# Shaping a minibinder against head completion nuclease

The starting design is a 94-residue minibinder that rests its first and third helices against the target, head completion nuclease.

Target sequence: MYQGKFKLKNPSKYKGDYNNVIYRSSWELSVMMWCDNNSFITEWSSEELVIPYLCPTDNSFHRYFVDFTIRFSNGKSYWIELKPEKYTIPPNKPKRANKRFITETLQYVKNQAKWKAAEEYAKKHNSTFSVWTENTLSKLGIKILGK

Starting design: QEEEEEEEKKEELKRLIKILFKILIYLVKILFKGEEDEEEIERRIEYIEKEFEKVEERFEKANVGGIEEVEDYAFDVFDKEWDELMEAAERRRR

Here is the predicted structure of the unmutated complex.
């Protein structure tokens, strides 16, 4: 698993423990670099915001650690989940449902529940929850580091 | 020994099918939440629950030779409901 500690150049912008910022993918590293270096971003965090959601598979509350929170200089605030586009839509059903399809679909269901809860909570906190895909990163000009 | 292996396969199949029908119910709740047709959502969930009960009854009554037919029935129901859910979700966006 690709993972490392991110060293901030601008710790005053980071909301949280800036000595313990962990990226777990090249996507996360790329977004962290973008946030740290972008002068229009006044505050950001990684996995510092926790949202309770009702997990549909066991009907109990679980904790969702939001990938990023970002506040821009115009005052707008975003709560971000990074996810490849493939995982934002229902998986393709094979000719006969199998264990891989079940696993993929259960993950899709859990993600949808997390994201719906995040949307509701974001509205109450004057923020916008958004799922950023590879298309989103491209439109924002965020280059994936390390290839 | 063979009988124990066949019974284990039957129980594993029952667990897989139970998960598939739970997935259909989760999808109904997630895909149509906030679409303002609460009675339609509940009716679809009740239909799926009734179909699963029929599958469970067939498993209880099936001998070893009948398990494949119960499996085929269960997957046919799942496939039909999955396709209808995907089509209905697409239609509501239009």
């Amino acid at each position: 698993m690709y993972q490392g500690k991110f060293k901030l150049k601008n710790p005053s912008k980071y909301k949280g423990d800036y000595n313990n910022v962990i990226y777990r993918s090249s996507w996360e590293l790329s977004v962290m670099m973008w946030c740290d270096n972008n002068s229009f971003i006044t505050e950001w965090s990684s996995e510092e915001l926790v949202i309770p959601y009702l997990c549909p598979t066991d009907n109990s509350f679980h904790r969702y650690f939001v990938d990023f929170t970002i506040r821009f200089s115009n005052g707008k605030s975003y709560w971000i989940e990074l996810k490849p586009e493939k995982y934002t839509i229902p998986p393709n059903k094979p000719k006969r449902a199998n264990k891989r399809f079940i696993t993929e679909t259960l993950q899709y269901v859990k993600n949808q529940a997390k994201w719906k809860a995040a949307e509701e909570y974001a509205k109450k906190h004057n923020s916008t929850f958004s799922v950023w895909t590879e298309n989103t990163l491209s439109k924002l000009g965020i280059k994936i580091l390390g290839k | 020994q063979e009988e124990e292996e066949e019974e284990e396969k039957k129980e594993e199949l029952k667990r897989l099918i139970k998960i598939l029908f739970k997935i259909l119910i989760y999808l109904v709740k997630i895909l149509f939440k906030g679409e303002e047709d609460e009675e339609e959502i509940e009716r679809r969930i009740e239909y799926i629950e009734k179909e699963f009960e029929k599958v469970e009854e067939r498993f209880e009554k099936a001998n070893v030779g009948g398990i494949e037919e119960v499996e085929d029935y269960a997957f046919d129901v799942f496939d039909k409901e999955w396709d209808e859910l995907m089509e209905a979700a697409e239609r509501r966006r239009r």

Binder helix 1 lays nonpolar side chains along a target helix bearing Ile102, Leu106 and Val109. Binder helix 3 brings aromatic rings to target Phe101 and acidic groups to Lys93 and Arg96 in a target loop. Every structure and outcome here is computed, with none measured in an assay.

Each variant mutates the working design, the best so far. Residues belong to the binder unless marked as the target's.

## 1. p.Leu16Tyr/p.Ile30Glu

In helix 1, Leu16 touches target Ile102, and Ile30 meets target Gln112 and Lys116. Should this variant be expected to bind better or worse than the starting design?

Prediction: Far worse.

The binder can no longer be placed reliably. A bulky ring or a new charge may disrupt the fit, but the effects cannot be separated.

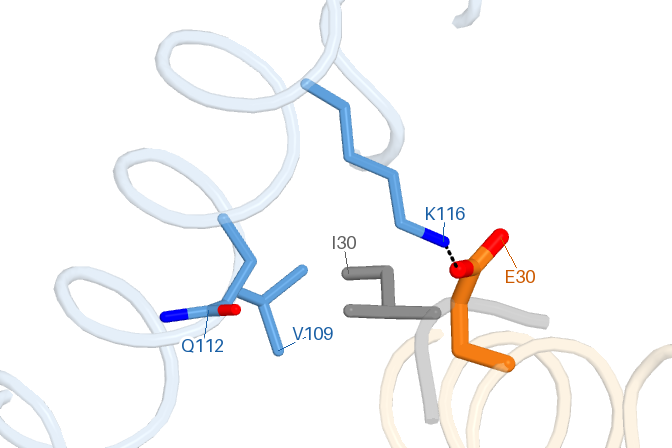
The p.Ile30Glu site, with the old side chain gray, the new one orange, and target Val109, Gln112 and Lys116 blue. Throughout, dashed lines are the polar contacts of just the one model drawn; the text follows the consensus of the predictions, so the two can differ.

## 2. p.Leu20Met/p.Phe78Arg

Leu20 in helix 1 contacts target Ala97 and Ile102, while Phe78 in helix 3 lies against target Lys93 and Phe101. Is this variant a weaker or stronger predicted partner?

Prediction: Weaker, it appears.

Met20 only grazes target Ile102. Arg78 keeps target Lys93 and hydrogen-bonds to the backbone of target Pro94, which may be poor compensation for leaving target Phe101.

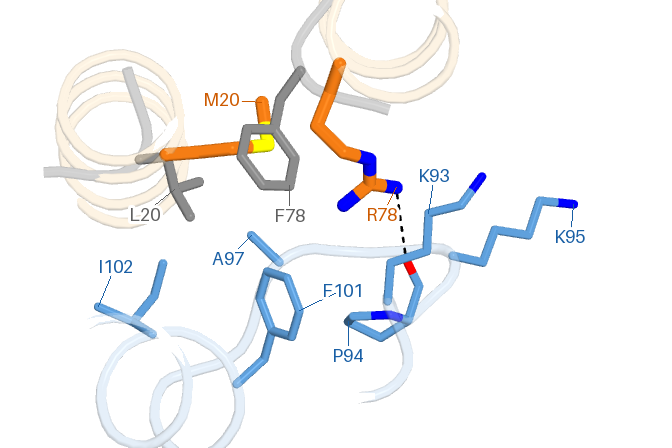
The p.Leu20Met/p.Phe78Arg sites with target Lys93, Pro94, Ala97, Phe101 and Ile102.

## 3. p.Glu12Gln/p.Trp82Leu

Glu12 in helix 1 brushes target Lys99, and Trp82 in helix 3 sits among target Pro90, Lys93, Phe101 and Thr105. Is this a gain or a loss for modelled binding?

Prediction: Seemingly a large loss.

No dependable arrangement emerges. Removing the broad tryptophan ring is the likelier cause, though neither mutation is tested alone.

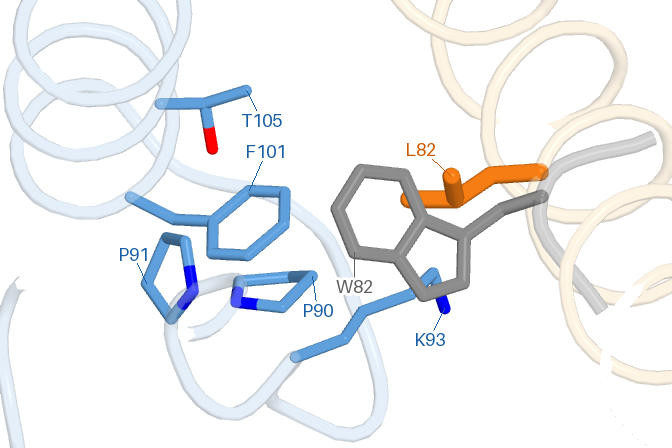
The p.Trp82Leu site with target Pro90, Lys93, Phe101 and Thr105.

## 4. p.Glu8Arg/p.Lys22Ile

Neither Glu8 nor Lys22, both in helix 1, keeps a consistent contact with the target. Does predicted binding go up, go down or stay flat?

Prediction: Up. Both mutations enter the working design.

Arg8 makes no lasting contact, and Ile22 just reaches target Pro56. The binder shifts: Ile30 meets target Tyr108, while target Arg96 gains a backbone hydrogen bond with Asp72 and a salt bridge with Asp76. Leu27 loses its contacts. The new seating may explain the gain, but neither mutation can claim it alone.

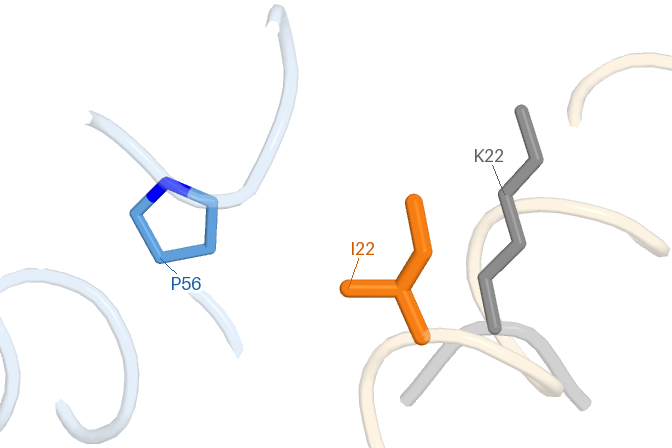
The p.Lys22Ile site with target Pro56.

## 5. p.Asp79Trp

Asp79 in helix 3 forms salt bridges with target Lys93 and Arg96 and hydrogen-bonds to the backbone of target Ala97. Would tryptophan make the modelled design bind any differently?

Prediction: Yes, far more weakly.

Trp79 leans on target Lys93 and Phe101, the binder moves, and Asp72 loses its backbone hydrogen bond. The large ring probably displaces the polar network around the loop.

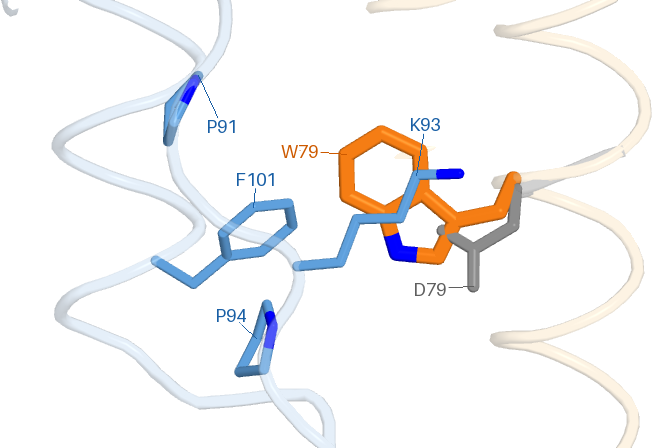
The p.Asp79Trp site with target Lys93, Pro94 and Phe101, the old binder overlaid on the new pose.

## 6. p.Asp72Glu

Asp72 in helix 3 holds target Arg96 through a salt bridge and a backbone hydrogen bond. Does the longer acid gain or lose computed affinity?

Prediction: Neither; affinity is about unchanged.

Glu72 keeps the hydrogen bond but drops the salt bridge, perhaps tolerably because Asp76 and Asp79 also pair with that arginine. The working design keeps Asp72.

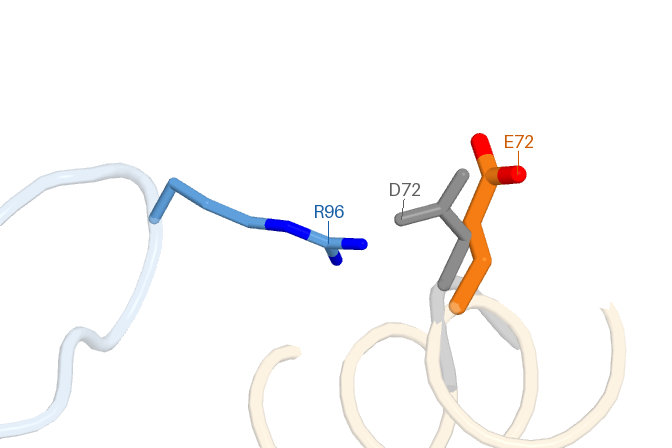
The p.Asp72Glu site with target Arg96.

## 7. p.Leu27Ser/p.Phe78Arg

Leu27 in helix 1 now lacks a stable target contact, while Phe78 nestles against target Ala97, Phe101 and Ile102. Is predicted binding better or worse than the working design's?

Prediction: Far worse.

The complex becomes uncertain. Both variants with Arg78 fare poorly, suggesting that charge suits this nonpolar patch badly, although Ser27 could also destabilize the binder's own helix.

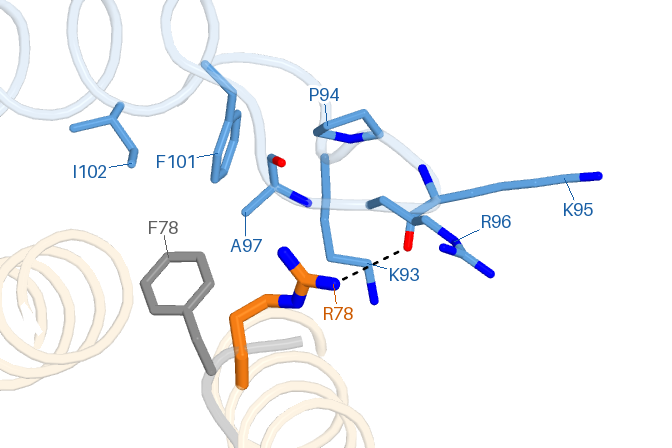
The p.Phe78Arg site with target Ala97, Phe101 and Ile102.

## 8. p.Ile23Lys

Ile23 in helix 1 fits against target Ile102, Thr105 and Leu106. Does lysine make a weaker or stronger modelled partner?

Prediction: Much weaker, it appears.

No trustworthy placement is found. Lysine would probably have to bury its charge against a largely nonpolar surface, giving up water with no acid to pair with.

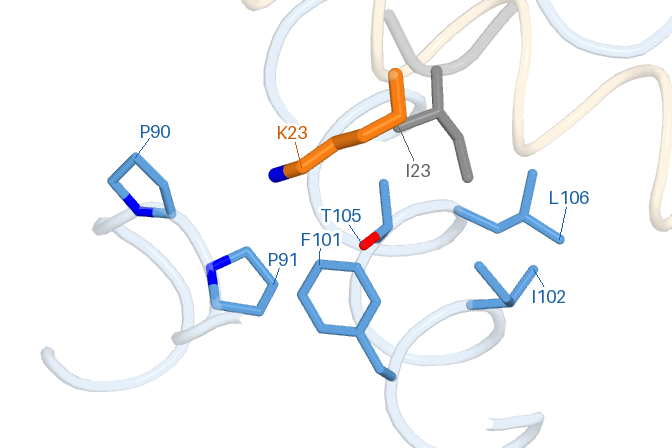
The p.Ile23Lys site with target Ile102, Thr105 and Leu106.

## 9. p.Asp79Met/p.Trp82Tyr

Asp79 pairs with target Lys93 and Arg96, and Trp82 touches target Pro90, Lys93, Phe101 and Thr105. Would you call this a gain or a loss for predicted binding?

Prediction: Seemingly neither; a wash.

Both new side chains contact target Lys93 and Phe101, and Met79 also meets target Ala97. Nonpolar contact may replace the lost salt bridges, or one mutation may offset the other. The pair is not adopted.

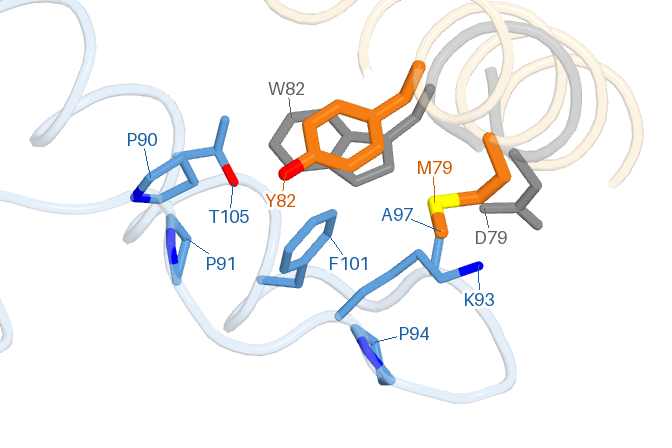
The p.Asp79Met/p.Trp82Tyr sites with target Lys93, Ala97 and Phe101.

## 10. p.Tyr26Ile

Tyr26 in helix 1 spans target Pro56 and Val109. Up, down or flat: where does isoleucine take computed binding?

Prediction: Down.

Ile26 keeps both neighbours, but the binder shifts, losing the Asp72 hydrogen bond and Asp76 salt bridge to target Arg96. A side chain branched near the backbone may seat helix 1 differently, at a cost to helix 3.

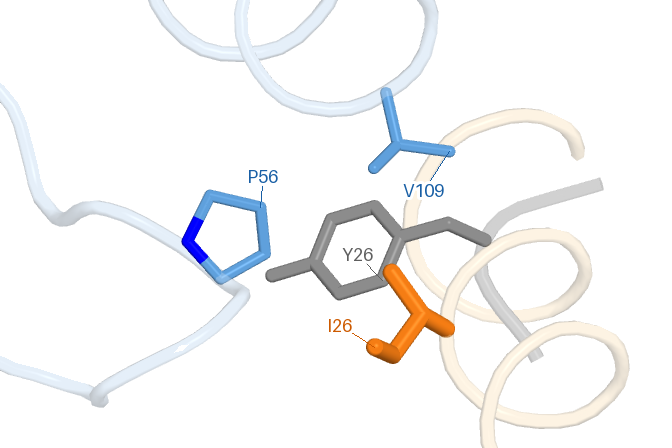
The p.Tyr26Ile site with target Pro56 and Val109.

## 11. p.Ile23Val/p.Asp76Gln

Ile23 contacts target Ile102, Thr105 and Leu106, while Asp76 in helix 3 pairs with target Arg96. Would this variant be expected to bind any differently?

Prediction: Yes, more weakly.

The shorter Val23 retains only target Thr105, and neutral Gln76 has no regular partner. Asp79 also loses its salt bridge to target Arg96. Reduced nonpolar contact, lost charge pairing or both could be responsible.

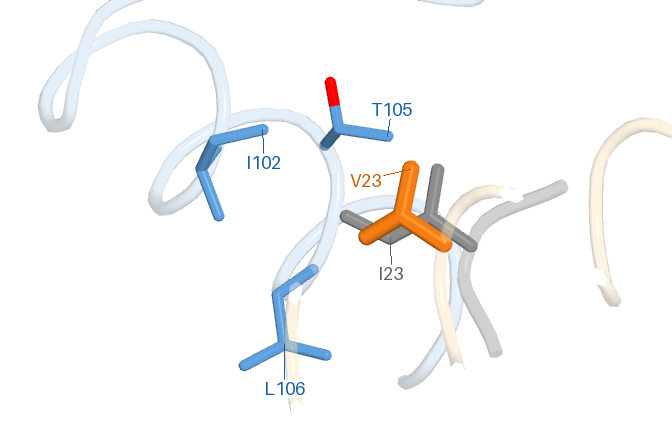
The p.Ile23Val site with target Ile102, Thr105 and Leu106.

## 12. p.Trp82Tyr

Trp82 still lies among target Pro90, Lys93, Phe101 and Thr105. Does tyrosine alone gain or lose predicted affinity?

Prediction: It gains affinity. Tyr82 joins the working design.

Tyr82 keeps target Lys93 and Phe101, while Met86 reaches target Pro90 and Ile30 adds target Val109. The smaller aromatic ring may let its neighbours settle closer. This also suggests that Met79 cancels the benefit in variant 9.

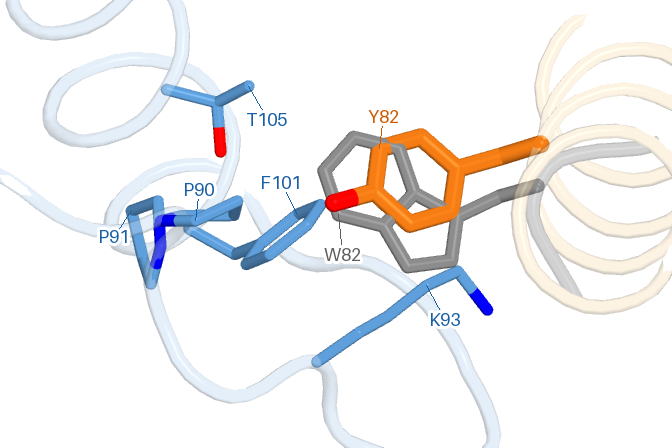
The p.Trp82Tyr site with target Pro90, Lys93, Phe101 and Thr105.

## 13. p.Ile19Asn/p.Tyr26Glu

In helix 1, Ile19 touches target Leu106, and Tyr26 touches target Pro56 and Val109. Is modelled binding better or worse with these polar replacements?

Prediction: Neither; about the same.

Both positions keep their neighbours. Lys18 and Ile22 gain contacts with target Thr57, perhaps balancing Met86's departure from target Pro90. The working design stays unchanged.

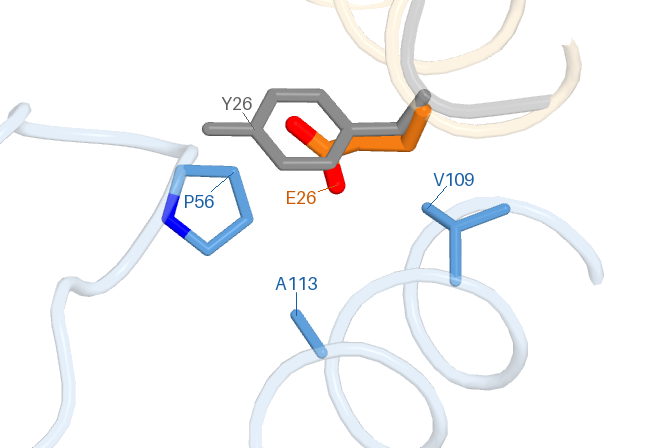
The p.Tyr26Glu site with target Pro56, Val109 and Ala113.

## 14. p.Glu11Lys/p.Ile19Asn

Glu11 in helix 1 has no persistent target contact, and Ile19 rests on target Leu106. Is this variant a weaker or stronger computed partner?

Prediction: Weaker, it appears.

Lys11 finds no partner, Asn19 stays beside target Leu106, and Met86 again leaves target Pro90. Since variant 13 tolerates Asn19, the added positive charge may matter against this basic target, but the contacts do not settle the cause.

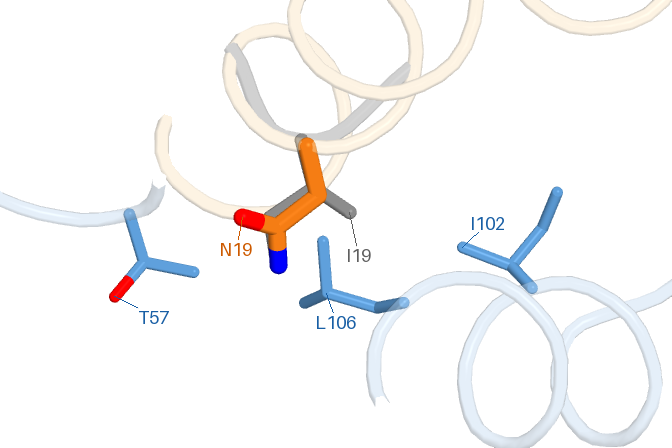
The p.Ile19Asn site with target Thr57, Ile102 and Leu106.

## 15. p.Leu20Met

Leu20 now contacts only target Ile102. Would methionine make the design bind any differently in the modelled complex?

Prediction: No, essentially no differently.

Met20 merely skims target Ile102, but Leu16 comes into contact with it, possibly compensating. This points toward Arg78 as the problem in variant 2, although the working design has changed since. Leu20 stays.

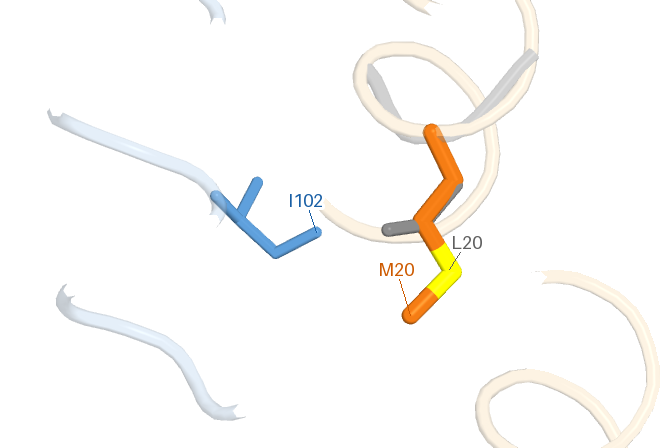
The p.Leu20Met site with target Ile102.

## 16. p.Lys18Arg

Lys18 in helix 1 makes glancing contact with target Thr57. Is predicted binding up, down or flat with arginine?

Prediction: Flat.

Arg18 hydrogen-bonds to the backbone of target Thr57. At the interface's edge, such a bond may simply replace one to water. The mutation is not kept.

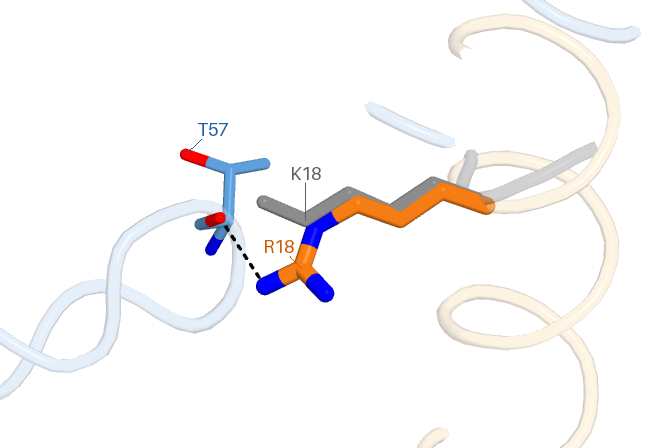
The p.Lys18Arg site with target Thr57.

## 17. p.Tyr26Glu

Tyr26 lies against target Pro56 and Val109. Would glutamate alone change the expected binding?

Prediction: No, hardly at all.

Glu26 keeps both contacts, perhaps through its methylene groups. An aromatic ring thus seems unnecessary here, and the loss with isoleucine more likely reflects shape. Tyr26 remains.

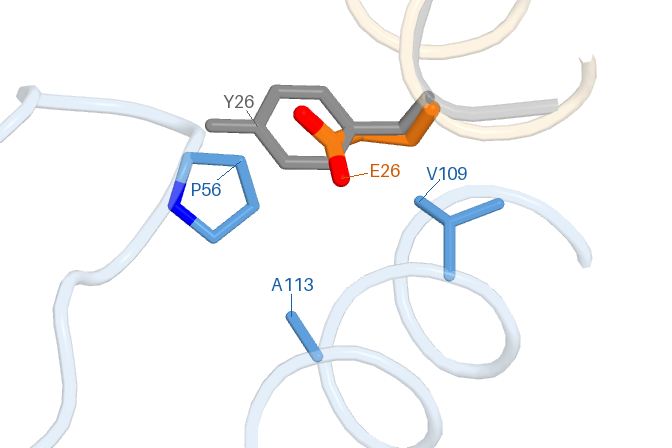
The p.Tyr26Glu site with target Pro56, Val109 and Ala113.

## The final design and what the target favors

The best design is variant 12, carrying p.Glu8Arg/p.Lys22Ile/p.Trp82Tyr. It is predicted to bind far better than the start, with a confidently modelled interface.

Final sequence: QEEEEEERKKEELKRLIKILFIILIYLVKILFKGEEDEEEIERRIEYIEKEFEKVEERFEKANVGGIEEVEDYAFDVFDKEYDELMEAAERRRR

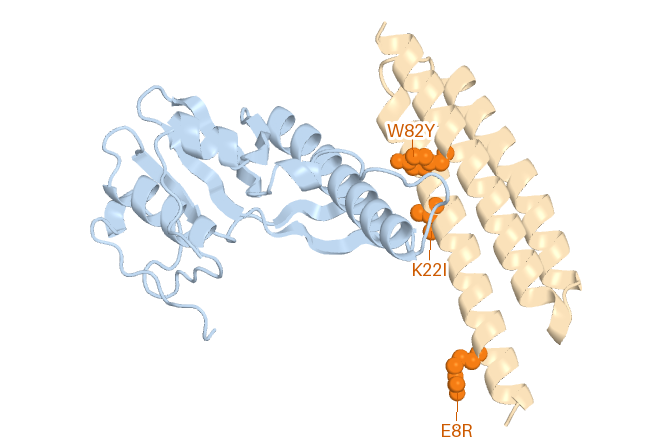
The final complex, with the target pale blue, the binder pale orange and side chains that differ from the start as orange spheres.

Against the target helix bearing Phe101, Ile102 and Leu106, the predictions favor substantial nonpolar side chains: isoleucine at binder position 23 and phenylalanine at 78, flanked by Ile19, Leu20 and Phe75, with Ile30 farther along. At position 82 they prefer tyrosine to tryptophan. Position 20 accepts methionine, and position 26 accepts tyrosine or glutamate.

Against the target loop bearing Lys93 and Arg96, they favor a row of acids. Asp79 has the clearest support, accompanied by Asp76, Asp83 and either acid at position 72.

The predictions argue against lysine at 23, isoleucine at 26 and tryptophan at 79. Paired mutations also cast doubt on arginine at 78, glutamate at 30, leucine at 82, and shortening 23 while neutralizing 76. Overall, they favor a binder that covers the target's nonpolar helix while keeping its acids within reach of the basic loop.